An antibody Fv against trans-aconitate 2-methyltransferase

An arginine on a β-strand marked the site on this bacterial trans-aconitate 2-methyltransferase, and loops from both antibody chains converged on it. All structures and binding effects described here came from a prediction model, and none from a laboratory measurement.

Target: MPIGTFVRSLLGPWERPISDIYRNIFINQADLTHQIHKWVNPEIILELGCGEGALTELLASAYPSSHIIGIDITPRVGRMFQGNLDHVRFEQKSIQEFVAETPQSVDLVVISDVMHHVPWSMHEEFLTYAGKSLKPNGYIVLKDWRKNNSPIHYLCYLLDLYITGDKVKHKTTEQFRDMIYKLFGKQSIILESTVRPWKNNIVFLIKISS

Starting Fv: VH: QVQLQESGPGLVKPSETLSLTCTVSGFSLSRYGLHWVRQAPGKGLEWLGVIETDGKTHYNTPFTSRLTISVDTSKNQFSLKLSSVTAADTAVYYCARLSAQVFDHWGQGTLVTVSS VL: EIVLTQSPDFQSVTPKEKVTITCRASQSVTNFLHWYQQKPDQSPKLLIKHATTLQSGIPSRFSGSGSGTDFTLTINSLEAEDAATYYCQQSYKYPFTFGQGTKLEIK

Structure prediction before any mutation:
């Protein structure tokens, strides 16, 4: 019996669905990065809510000449980053602290899979400060899981709760759009897209008017 | 434990090629490139160039025609070659690691004197 | 290229006093500005990274401030061991550049 077959048998009937979900998370992050790379060519990227650095690795690979700053309030910030460190740094701080130190300093803010962990009452402040970190004519890329009633949404919610231990709340696409328009105006959304492989992953490219 | 150590001849004749080696340990060459900085006696620090993890090099403008930075990953060694040297190239030469966009570790430096 | 101009070039200072060293960039480097200390016959040592962040193991009497083009290194209550040359350096764009240095002596 091959060693790979023996290891798979230890997972029992859950091996295939769990393995597929982990592979699809990577595909999702890679697709997001690929889409961003088609849209903007920033010199300085801020990843807001970068966690342990998984998406940061893909951003660094796609933008090898760009400076990348990953921030998160977790003490585990950037801990699992294994990419090239020539132009990448991680800081444990809030967006409010970042802006207080270095306002209007970056070309692109990437916010990926962060908003559903932030209390809804703080969403507007969070995005407002993300906007304040940008140079004139900068962009925000906002990507998150939207609420819908599909079975895959509930499976992803349960896996997120199981893996992270967090209870999370998701906005609908319309709720995201209404908030962005309120904060940045009706012409601020340059495009909307979905991120493979899940249809409940929405991304907005937002231009902050100068 | 991050360590960088420069080595090479301390004396080089004018018009010849200055050749230095930086031997490194305690970090992965796949994650960090290496920079060279020099300091003429009694003068300030001067950045010479870098070899990045993908093998791309960037050289300071006055050195673009004379400088070569390379890496031998099998030996954990970086090399600097500066051709057609003059007395103006007499300096202490440092190798340094860039991490989080700052030079966090430096070698001890090695003095190279250009004299006939 | 980005020119960094330090001030002063030299300062003789009484122990326990406050010292301020400035660095001005010819164009914005945002917070990609760092401070190094170099004692005679030694390699440079990182003091302040990203304009304001104190490097681990550096005494709290050192602090950095500024962003963009104007930066300051401050030493509160100078100690005898702080006699050294101080350099600012930008890592915003190649070629990387250093300020000309500020030499501090104890009076």
């Amino acid at each position: 019996m091959p060693i790979g077959t023996f290891v798979r048998s230890l997972l029992g009937p859950w091996e295939r669905p769990i393995s597929d979900i982990y592979r699809n998370i990577f595909i999702n992050q890679a697709d997001l990065t690929h889409q961003i790379h088609k849209w903007v060519n920033p010199e300085i990227i801020l990843e807001l809510g970068c966690g342990e650095g998984a998406l940061t690795e893909l951003l660094a690979s796609a933008y090898p000449s760009s400076h990348i700053i990953g921030i998160d309030i977790t003490p585990r910030v950037g801990r699992m980053f294994q990419g090239n460190l020539d132009h990448v740094r991680f800081e444990q701080k809030s967006i409010q602290e970042f802006v207080a130190e270095t306002p209007q300093s970056v070309d692109l803010v990437v916010i990926s899979d962060v908003m559903h962990h932030v209390p809804w009452s703080m969403h507007e402040e969070f995005l407002t400060y993300a906007g304040k970190s940008l140079k004139p004519n900068g962009y925000i890329v906002l990507k998150d899981w939207r609420k819908n009633n599909s079975p895959i949404h509930y499976l992803c919610y349960l896996l997120d709760l199981y893996i992270t231990g967090d209870k999370v709340k998701h906005k609908t696409t319309e709720q995201f759009r209404d908030m962005i328009y309120k904060l940045f105006g009706k012409q601020s959304i340059i495009l909307e897209s979905t991120v493979r492989p899940w249809k409940n992953n929405i991304v907005f490219l937002i231009k902050i008017s100068s | 434990q991050v360590q960088l150590q420069e080595s090479g001849p301390g004396l080089v004749k004018p018009s010849e090629t200055l050749s230095l080696t930086c031997t490194v340990s305690g970090f992965s060459l796949s994650r960090y490139g290496l920079h060279w900085v020099r300091q003429a006696p009694g003068k300030g620090l001067e950045w010479l160039g870098v070899i990045e993890t993908d093998g791309k090099t960037h050289y300071n403008t006055p050195f673009t025609s004379r400088l070569t930075i390379s890496v031998d990953t099998s030996k954990n060694q970086f090399s600097l070659k500066l051709s057609s040297v003059t007395a103006a190239d007499t300096a202490v030469y440092y190798c340094a690691r860039l991490s989080a966009q700052v030079f966090d570790h430096w070698g001890q430096g090695t003095l190279v004197t250009v004299s006939s | 290229e980005i020119v960094l101009t330090q001030s002063p070039d030299f300062q003789s200072v009484t122990p326990k006093e406050k010292v301020t060293i400035t660095c001005r960039a010819s164009q914005s480097v945002t917070n990609f500005l760092h401070w190094y200390q170099q004692k005679p016959d030694q390699s440079p040592k990182l003091l302040i990274k990203h304009a304001t962040t104190l490097q681990s193991g550096i005494p709290s009497r050192f602090s950095g401030s500024g962003s963009g083009t104007d930066f300051t290194l401050t030493i509160n209550s100078l100690e005898a061991e702080d006699a050294a040359t101080y350099y600012c350096q930008q890592s915003y764009k190649y070629p990387f550049t250093f300020g000309q240095g500020t030499k501090l002596e104890i009076k």

Numbering runs sequentially along each chain. Antibody residues carry VH or VL, and unprefixed residues belong to the target. The arginine was R89, preceded by a loop running from F81 to H87. At the start, VH covered that loop, while VL lay across I44 and H67 on neighbouring strands and reached E43, T102 and K135. Each step was made on the best design so far, the parent sequence.

The first step combined VH E52T with VL H50F. The glutamate, in CDR-H2, had hydrogen-bonded to H87 while sitting near the like charge of D86, and the histidine, in CDR-L2, had rested against R89. Compared with the parent sequence, the pair was predicted to bind worse. The variant could not be placed reliably on the target, so neither mutation could be singled out.

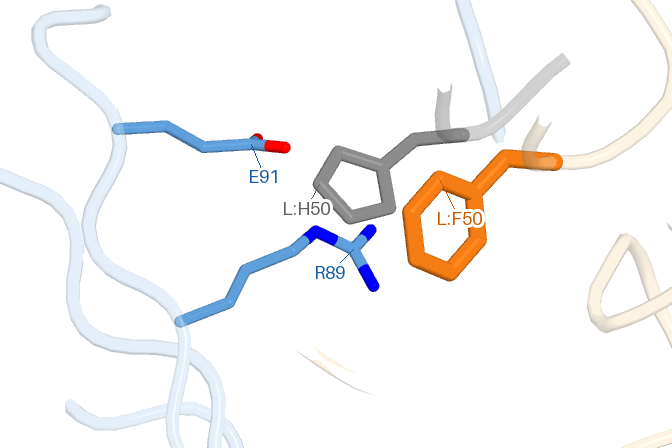
VL H50F near R89 and E91, with the old side chain in gray, the new one in orange and target residues in blue. These views use one predicted model apiece and draw its polar contacts as dashes; the text counts only contacts that most of the models share.

Next came VL N31I/Y94V. The CDR-L1 asparagine had hydrogen-bonded to R89 and touched T102, and the CDR-L3 tyrosine had leaned on H87. Set against the parent sequence, this variant bound far more weakly in the model. No trustworthy pose emerged. Losing a polar partner for R89 may have mattered, but the two mutations were not separated.

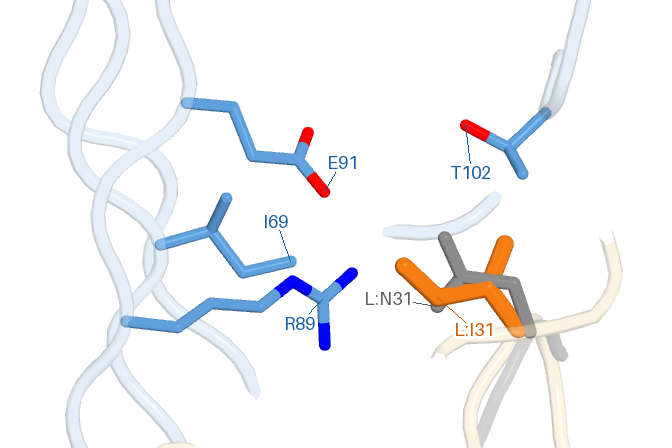
VL N31I, laid onto the earlier design's pose, with I69, R89, E91 and T102.

VH G33L was then paired with VL F32L. The CDR-H1 glycine had bonded to D86 through its backbone, and the CDR-L1 phenylalanine had covered I44, H67 and R89. This variant was expected to bind far less strongly. Its placement was also uncertain, leaving open whether added bulk in VH or the missing ring in VL was responsible.

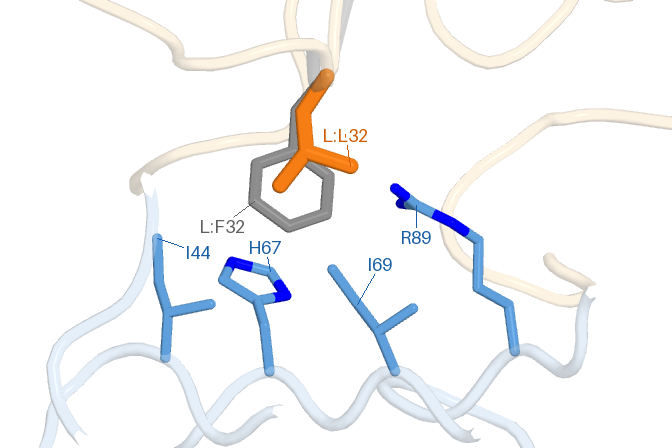
VL F32L, superposed on the earlier design's pose, with I44, H67, I69 and R89.

VH G33H changed only that glycine beside D86. Introducing it gave no appreciable shift in predicted binding, and it was not kept. The histidine preserved the backbone bond and added hydrogen bonds to N84 and D86, but VH T53 lost its own bond to N84. The gains and losses may simply have cancelled.

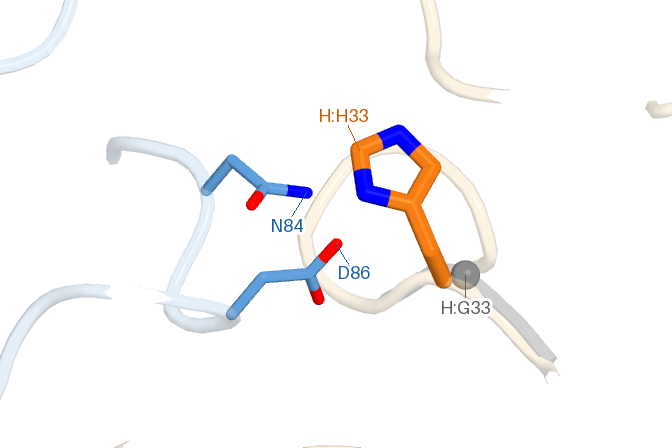
VH G33H beside N84 and D86.

The next mutation was VL N31D, at the asparagine that touched R89 and T102. The computed hold on the target became far tighter, and this variant became the parent sequence. Aspartate kept the T102 contact and turned the hydrogen bond with R89 into a salt bridge. Being almost the same shape as asparagine, it presumably supplied a complementary charge without disturbing the fit.

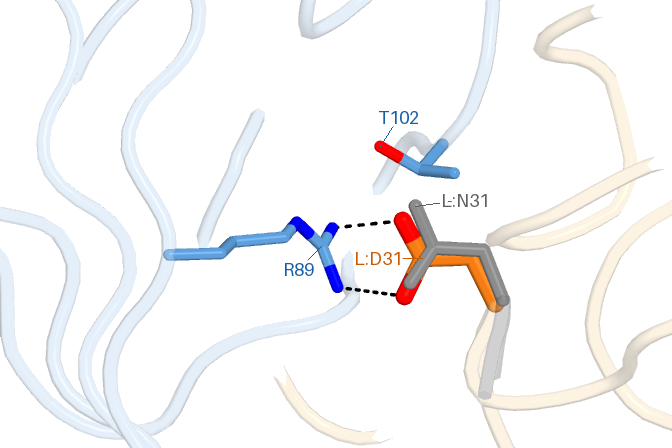
VL N31D with R89 and T102.

VL H50G removed the ring that lay against R89. Relative to the parent sequence, the prediction was far worse. Glycine made no lasting contact with the target, and a backbone bond gained between VL S91 and H67 did not compensate. The ring probably helped to seat the long arginine side chain.

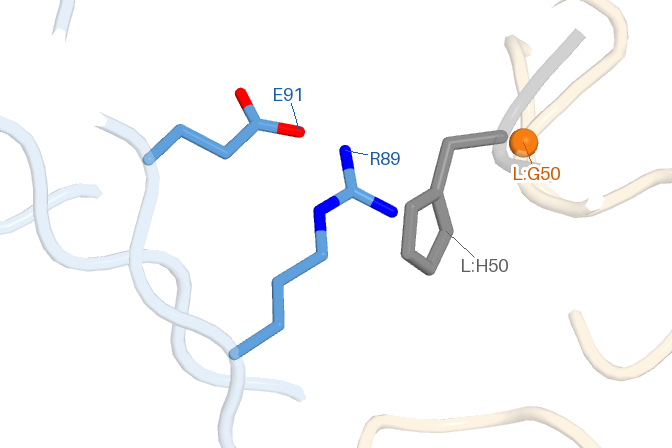
VL H50G with R89 and E91.

VH T53N exchanged a CDR-H2 threonine that both touched and hydrogen-bonded to N84. Variant and parent sequence bound about equally in the model, so threonine stayed. Asparagine made the same contacts, suggesting that either small polar residue could serve here.

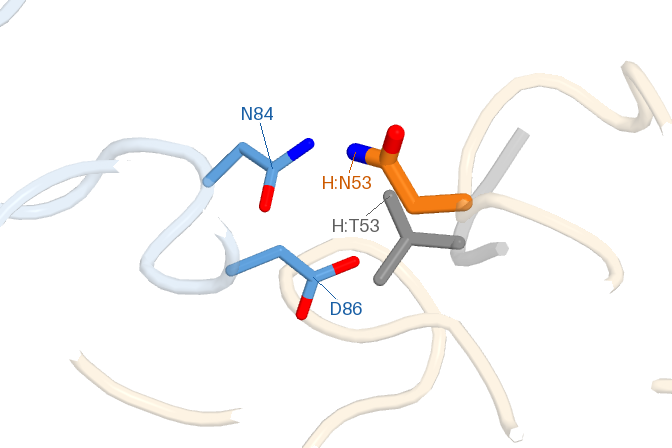
VH T53N near N84 and D86.

VH Y32S shortened the CDR-H1 tyrosine resting on L85. The variant was expected to bind about as strongly and was not carried forward. Serine only grazed D86, while VH Q101 picked up contact with V88 and VL Y92 with H67. Either the tyrosine contributed little or these adjustments covered its loss.

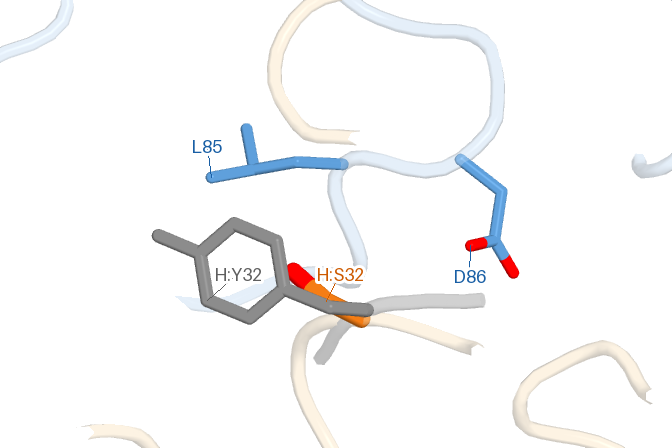
VH Y32S with L85 and D86.

VL H50D returned to the histidine against R89. Introducing the acid brought a large decline in predicted binding. The aspartate did touch R89 and form a salt bridge with it, but it also came close to E91. Repulsion there may have added to the cost of losing the ring, a loss it shared with glycine. An acid beside R89 evidently had to be judged with its other neighbours in mind.

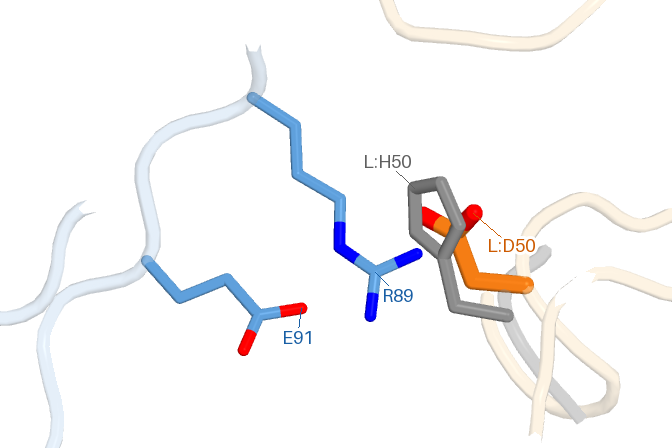
VL H50D with R89 and E91.

VH Q101L replaced a CDR-H3 glutamine that lay against H87 and R89, hydrogen-bonding to R89 and to the backbone at D86 and H87. The modelled hold was looser. Leucine retained the main-chain bond to D86 and made contact with H67 and H87, but the other hydrogen bonds were gone. The position appeared to need the amide, which a hydrocarbon of similar size could not replace.

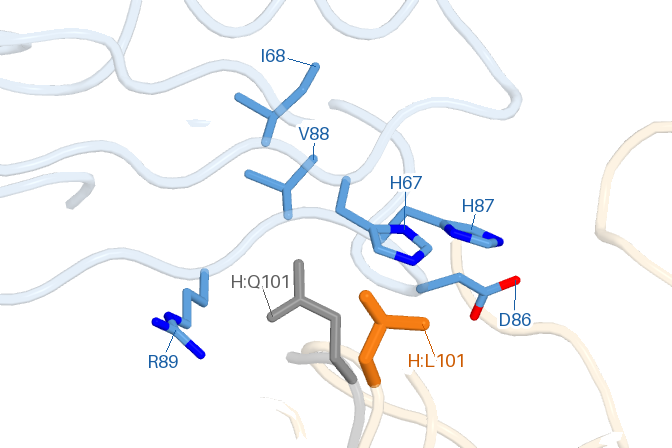
VH Q101L among H67, I68, D86, H87, V88 and R89.

VH E52R reversed the charge of the glutamate bonded to H87. Against the parent sequence, predicted binding was better, and the mutation was kept alongside VL N31D. Arginine formed a salt bridge with D86 and reached the backbone of P64, although VH G33 lost its bond to D86. A long, basic side chain probably suited this acidic spot better than another carboxylate had.

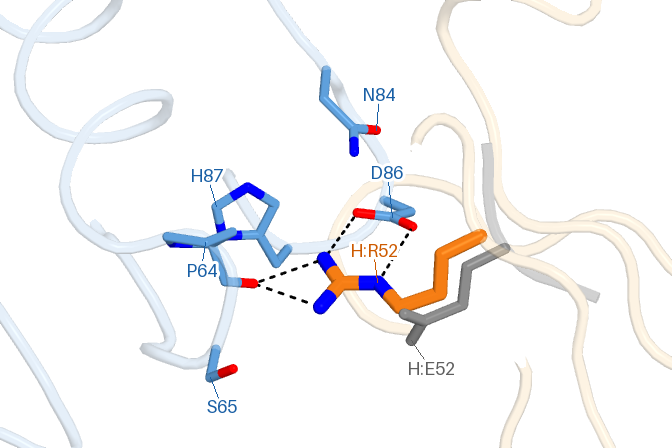
VH E52R with P64, S65, N84, D86 and H87.

VH R52Q then put a neutral amide in place of the arginine spanning P64 and D86. Compared with the new parent sequence, the variant bound more weakly in the model. Glutamine only brushed D86 and made no bond to P64. VH G33 regained its backbone bond to D86 as VH Q101 lost its own. Polarity without the arginine's reach and charge seemed insufficient.

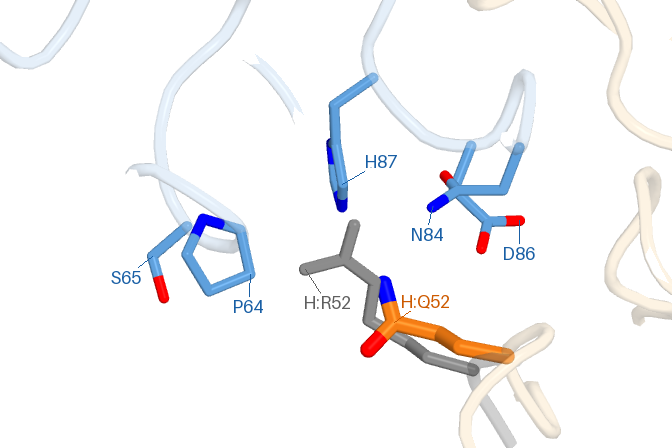
VH R52Q with P64, S65, N84, D86 and H87.

VL F32Q replaced the phenylalanine lying over I44 and H67. This variant was expected to bind far less strongly. Glutamine touched H67 but not I44, and VL Y92 also stopped packing against H67. New hydrogen bonds from VH Q101 to H67 and R89 did not offset this, which suggested that the patch needed a broad nonpolar face.

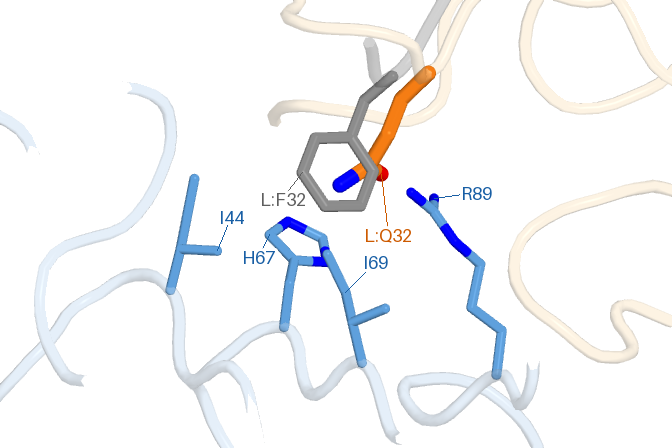
VL F32Q with I44, H67, I69 and R89.

VH Y32R revisited the tyrosine on L85. Introducing arginine produced no real shift in computed binding, and the tyrosine remained. The new side chain also rested on L85. Meanwhile, D86 traded its salt bridge with VH R52 and its backbone bond with VH Q101 for hydrogen bonds to VH G33 and VH T53, so it could apparently be satisfied in more than one way.

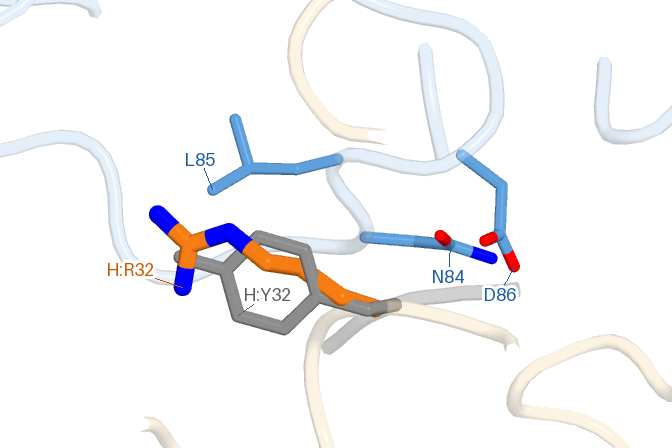
VH Y32R near N84, L85 and D86.

VH A100Q came together with VL T52H. The CDR-H3 alanine had touched R89 and shared a main-chain hydrogen bond with L85, while the CDR-L2 threonine had scarcely reached E101. The predicted hold was tighter, and both mutations entered the parent sequence. Glutamine kept the alanine's contacts and added a bond to the backbone of F90, histidine settled against E101, and VH Q101 exchanged its backbone bond to D86 for a bond to R89. Both larger side chains extended the interface, so the gain could have come from either or both.

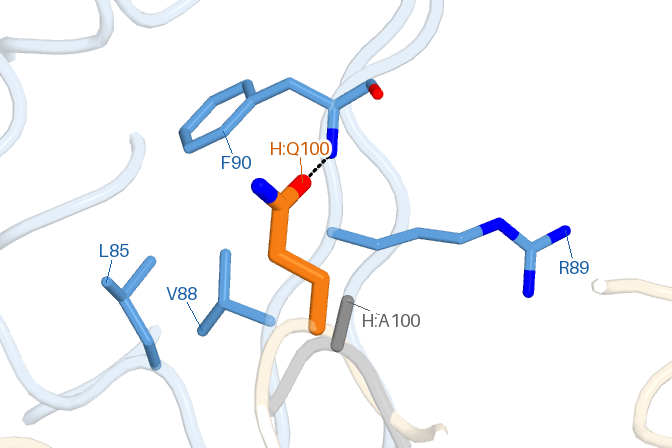
VH A100Q with L85, V88, R89 and F90.

VH S99R was combined with VL F32M. The CDR-H3 serine had made only glancing contact with L85, and the phenylalanine still covered I44 and H67. Relative to the parent sequence, the prediction was worse. Arginine hardly engaged L85 either, methionine reached H67 but not I44, and VH Q101 lost a bond to the backbone of I68. The missing I44 contact echoed VL F32Q, though the arginine may have shared the blame.

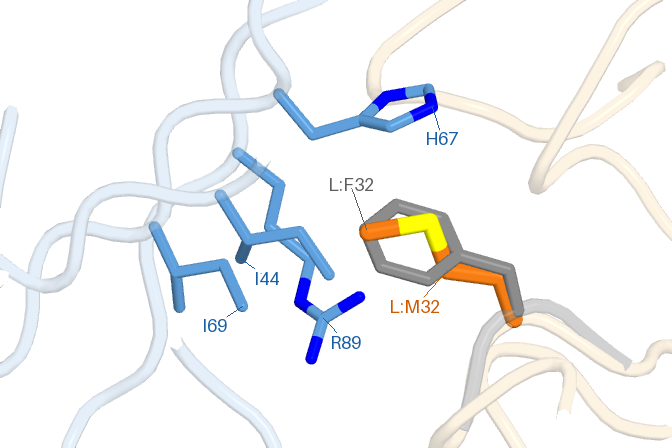
VL F32M with I44, H67, I69 and R89.

VH S99F put a ring in place of that same serine at the edge of L85. Set against the parent sequence, the variant bound more weakly in the model. Phenylalanine did lie against L85, but VH Q100 lost its bonds to the backbone of L85 and F90, and VH R52 lost its salt bridge with D86. The added bulk probably displaced neighbours whose contacts were worth more than its own.

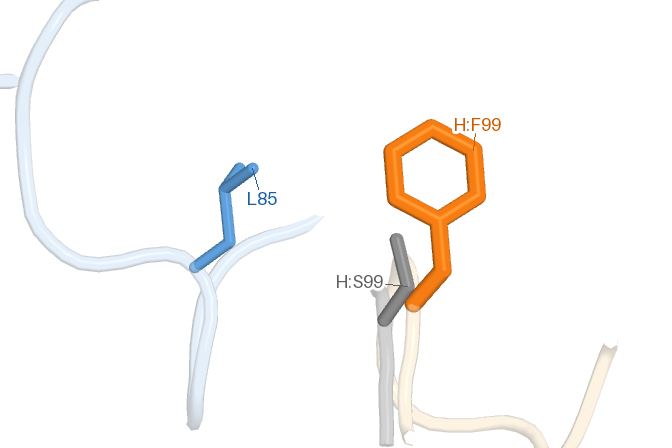
VH S99F beside L85.

The best design overall carried VH E52R/A100Q and VL N31D/T52H. It was predicted to bind far better than the starting Fv, and its interface was modelled with confidence.

Final Fv: VH: QVQLQESGPGLVKPSETLSLTCTVSGFSLSRYGLHWVRQAPGKGLEWLGVIRTDGKTHYNTPFTSRLTISVDTSKNQFSLKLSSVTAADTAVYYCARLSQQVFDHWGQGTLVTVSS VL: EIVLTQSPDFQSVTPKEKVTITCRASQSVTDFLHWYQQKPDQSPKLLIKHAHTLQSGIPSRFSGSGSGTDFTLTINSLEAEDAATYYCQQSYKYPFTFGQGTKLEIK

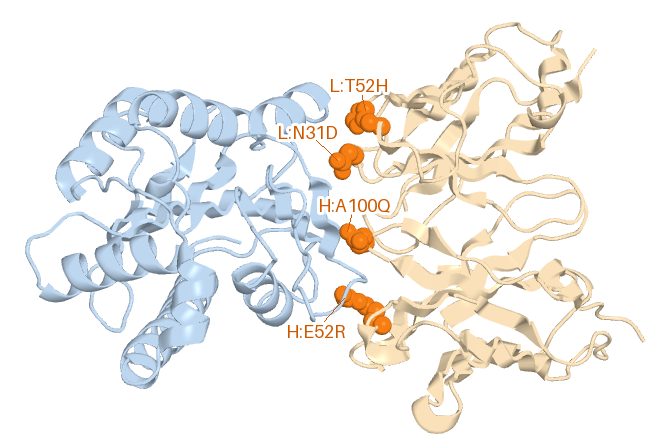
The whole final complex, with the target in pale blue, the Fv in pale orange and side chains that differ from the start as orange spheres.

Taken together, the predictions favored a binder that surrounded R89 with complementary chemistry: aspartate at VL 31 for the salt bridge, histidine at VL 50 to lie against the side chain, and glutamine at VH 101 to hydrogen-bond to it and to the nearby backbone. On either side, they favored phenylalanine at VL 32 over I44 and H67, and arginine at VH 52 between D86 and P64. Glutamine at VH 100 and histidine at VL 52 were favored as a pair. VH R31 held the loop from F81 to L85, and VL Y92 and VL K93 engaged the region around E43, but none of these was varied.

VH 32, VH 33 and VH 53 tolerated the single mutations tried there without predicted gain. The models argued against giving up the rings at VL 32 and VL 50, replacing the amide at VH 101 with a hydrophobe, or crowding VH 99. They also called for care in placing acids near R89, since E91 lay close by. Aspartate was favored at VL 31 despite that neighbour, but strongly disfavored at VL 50, where it replaced a ring.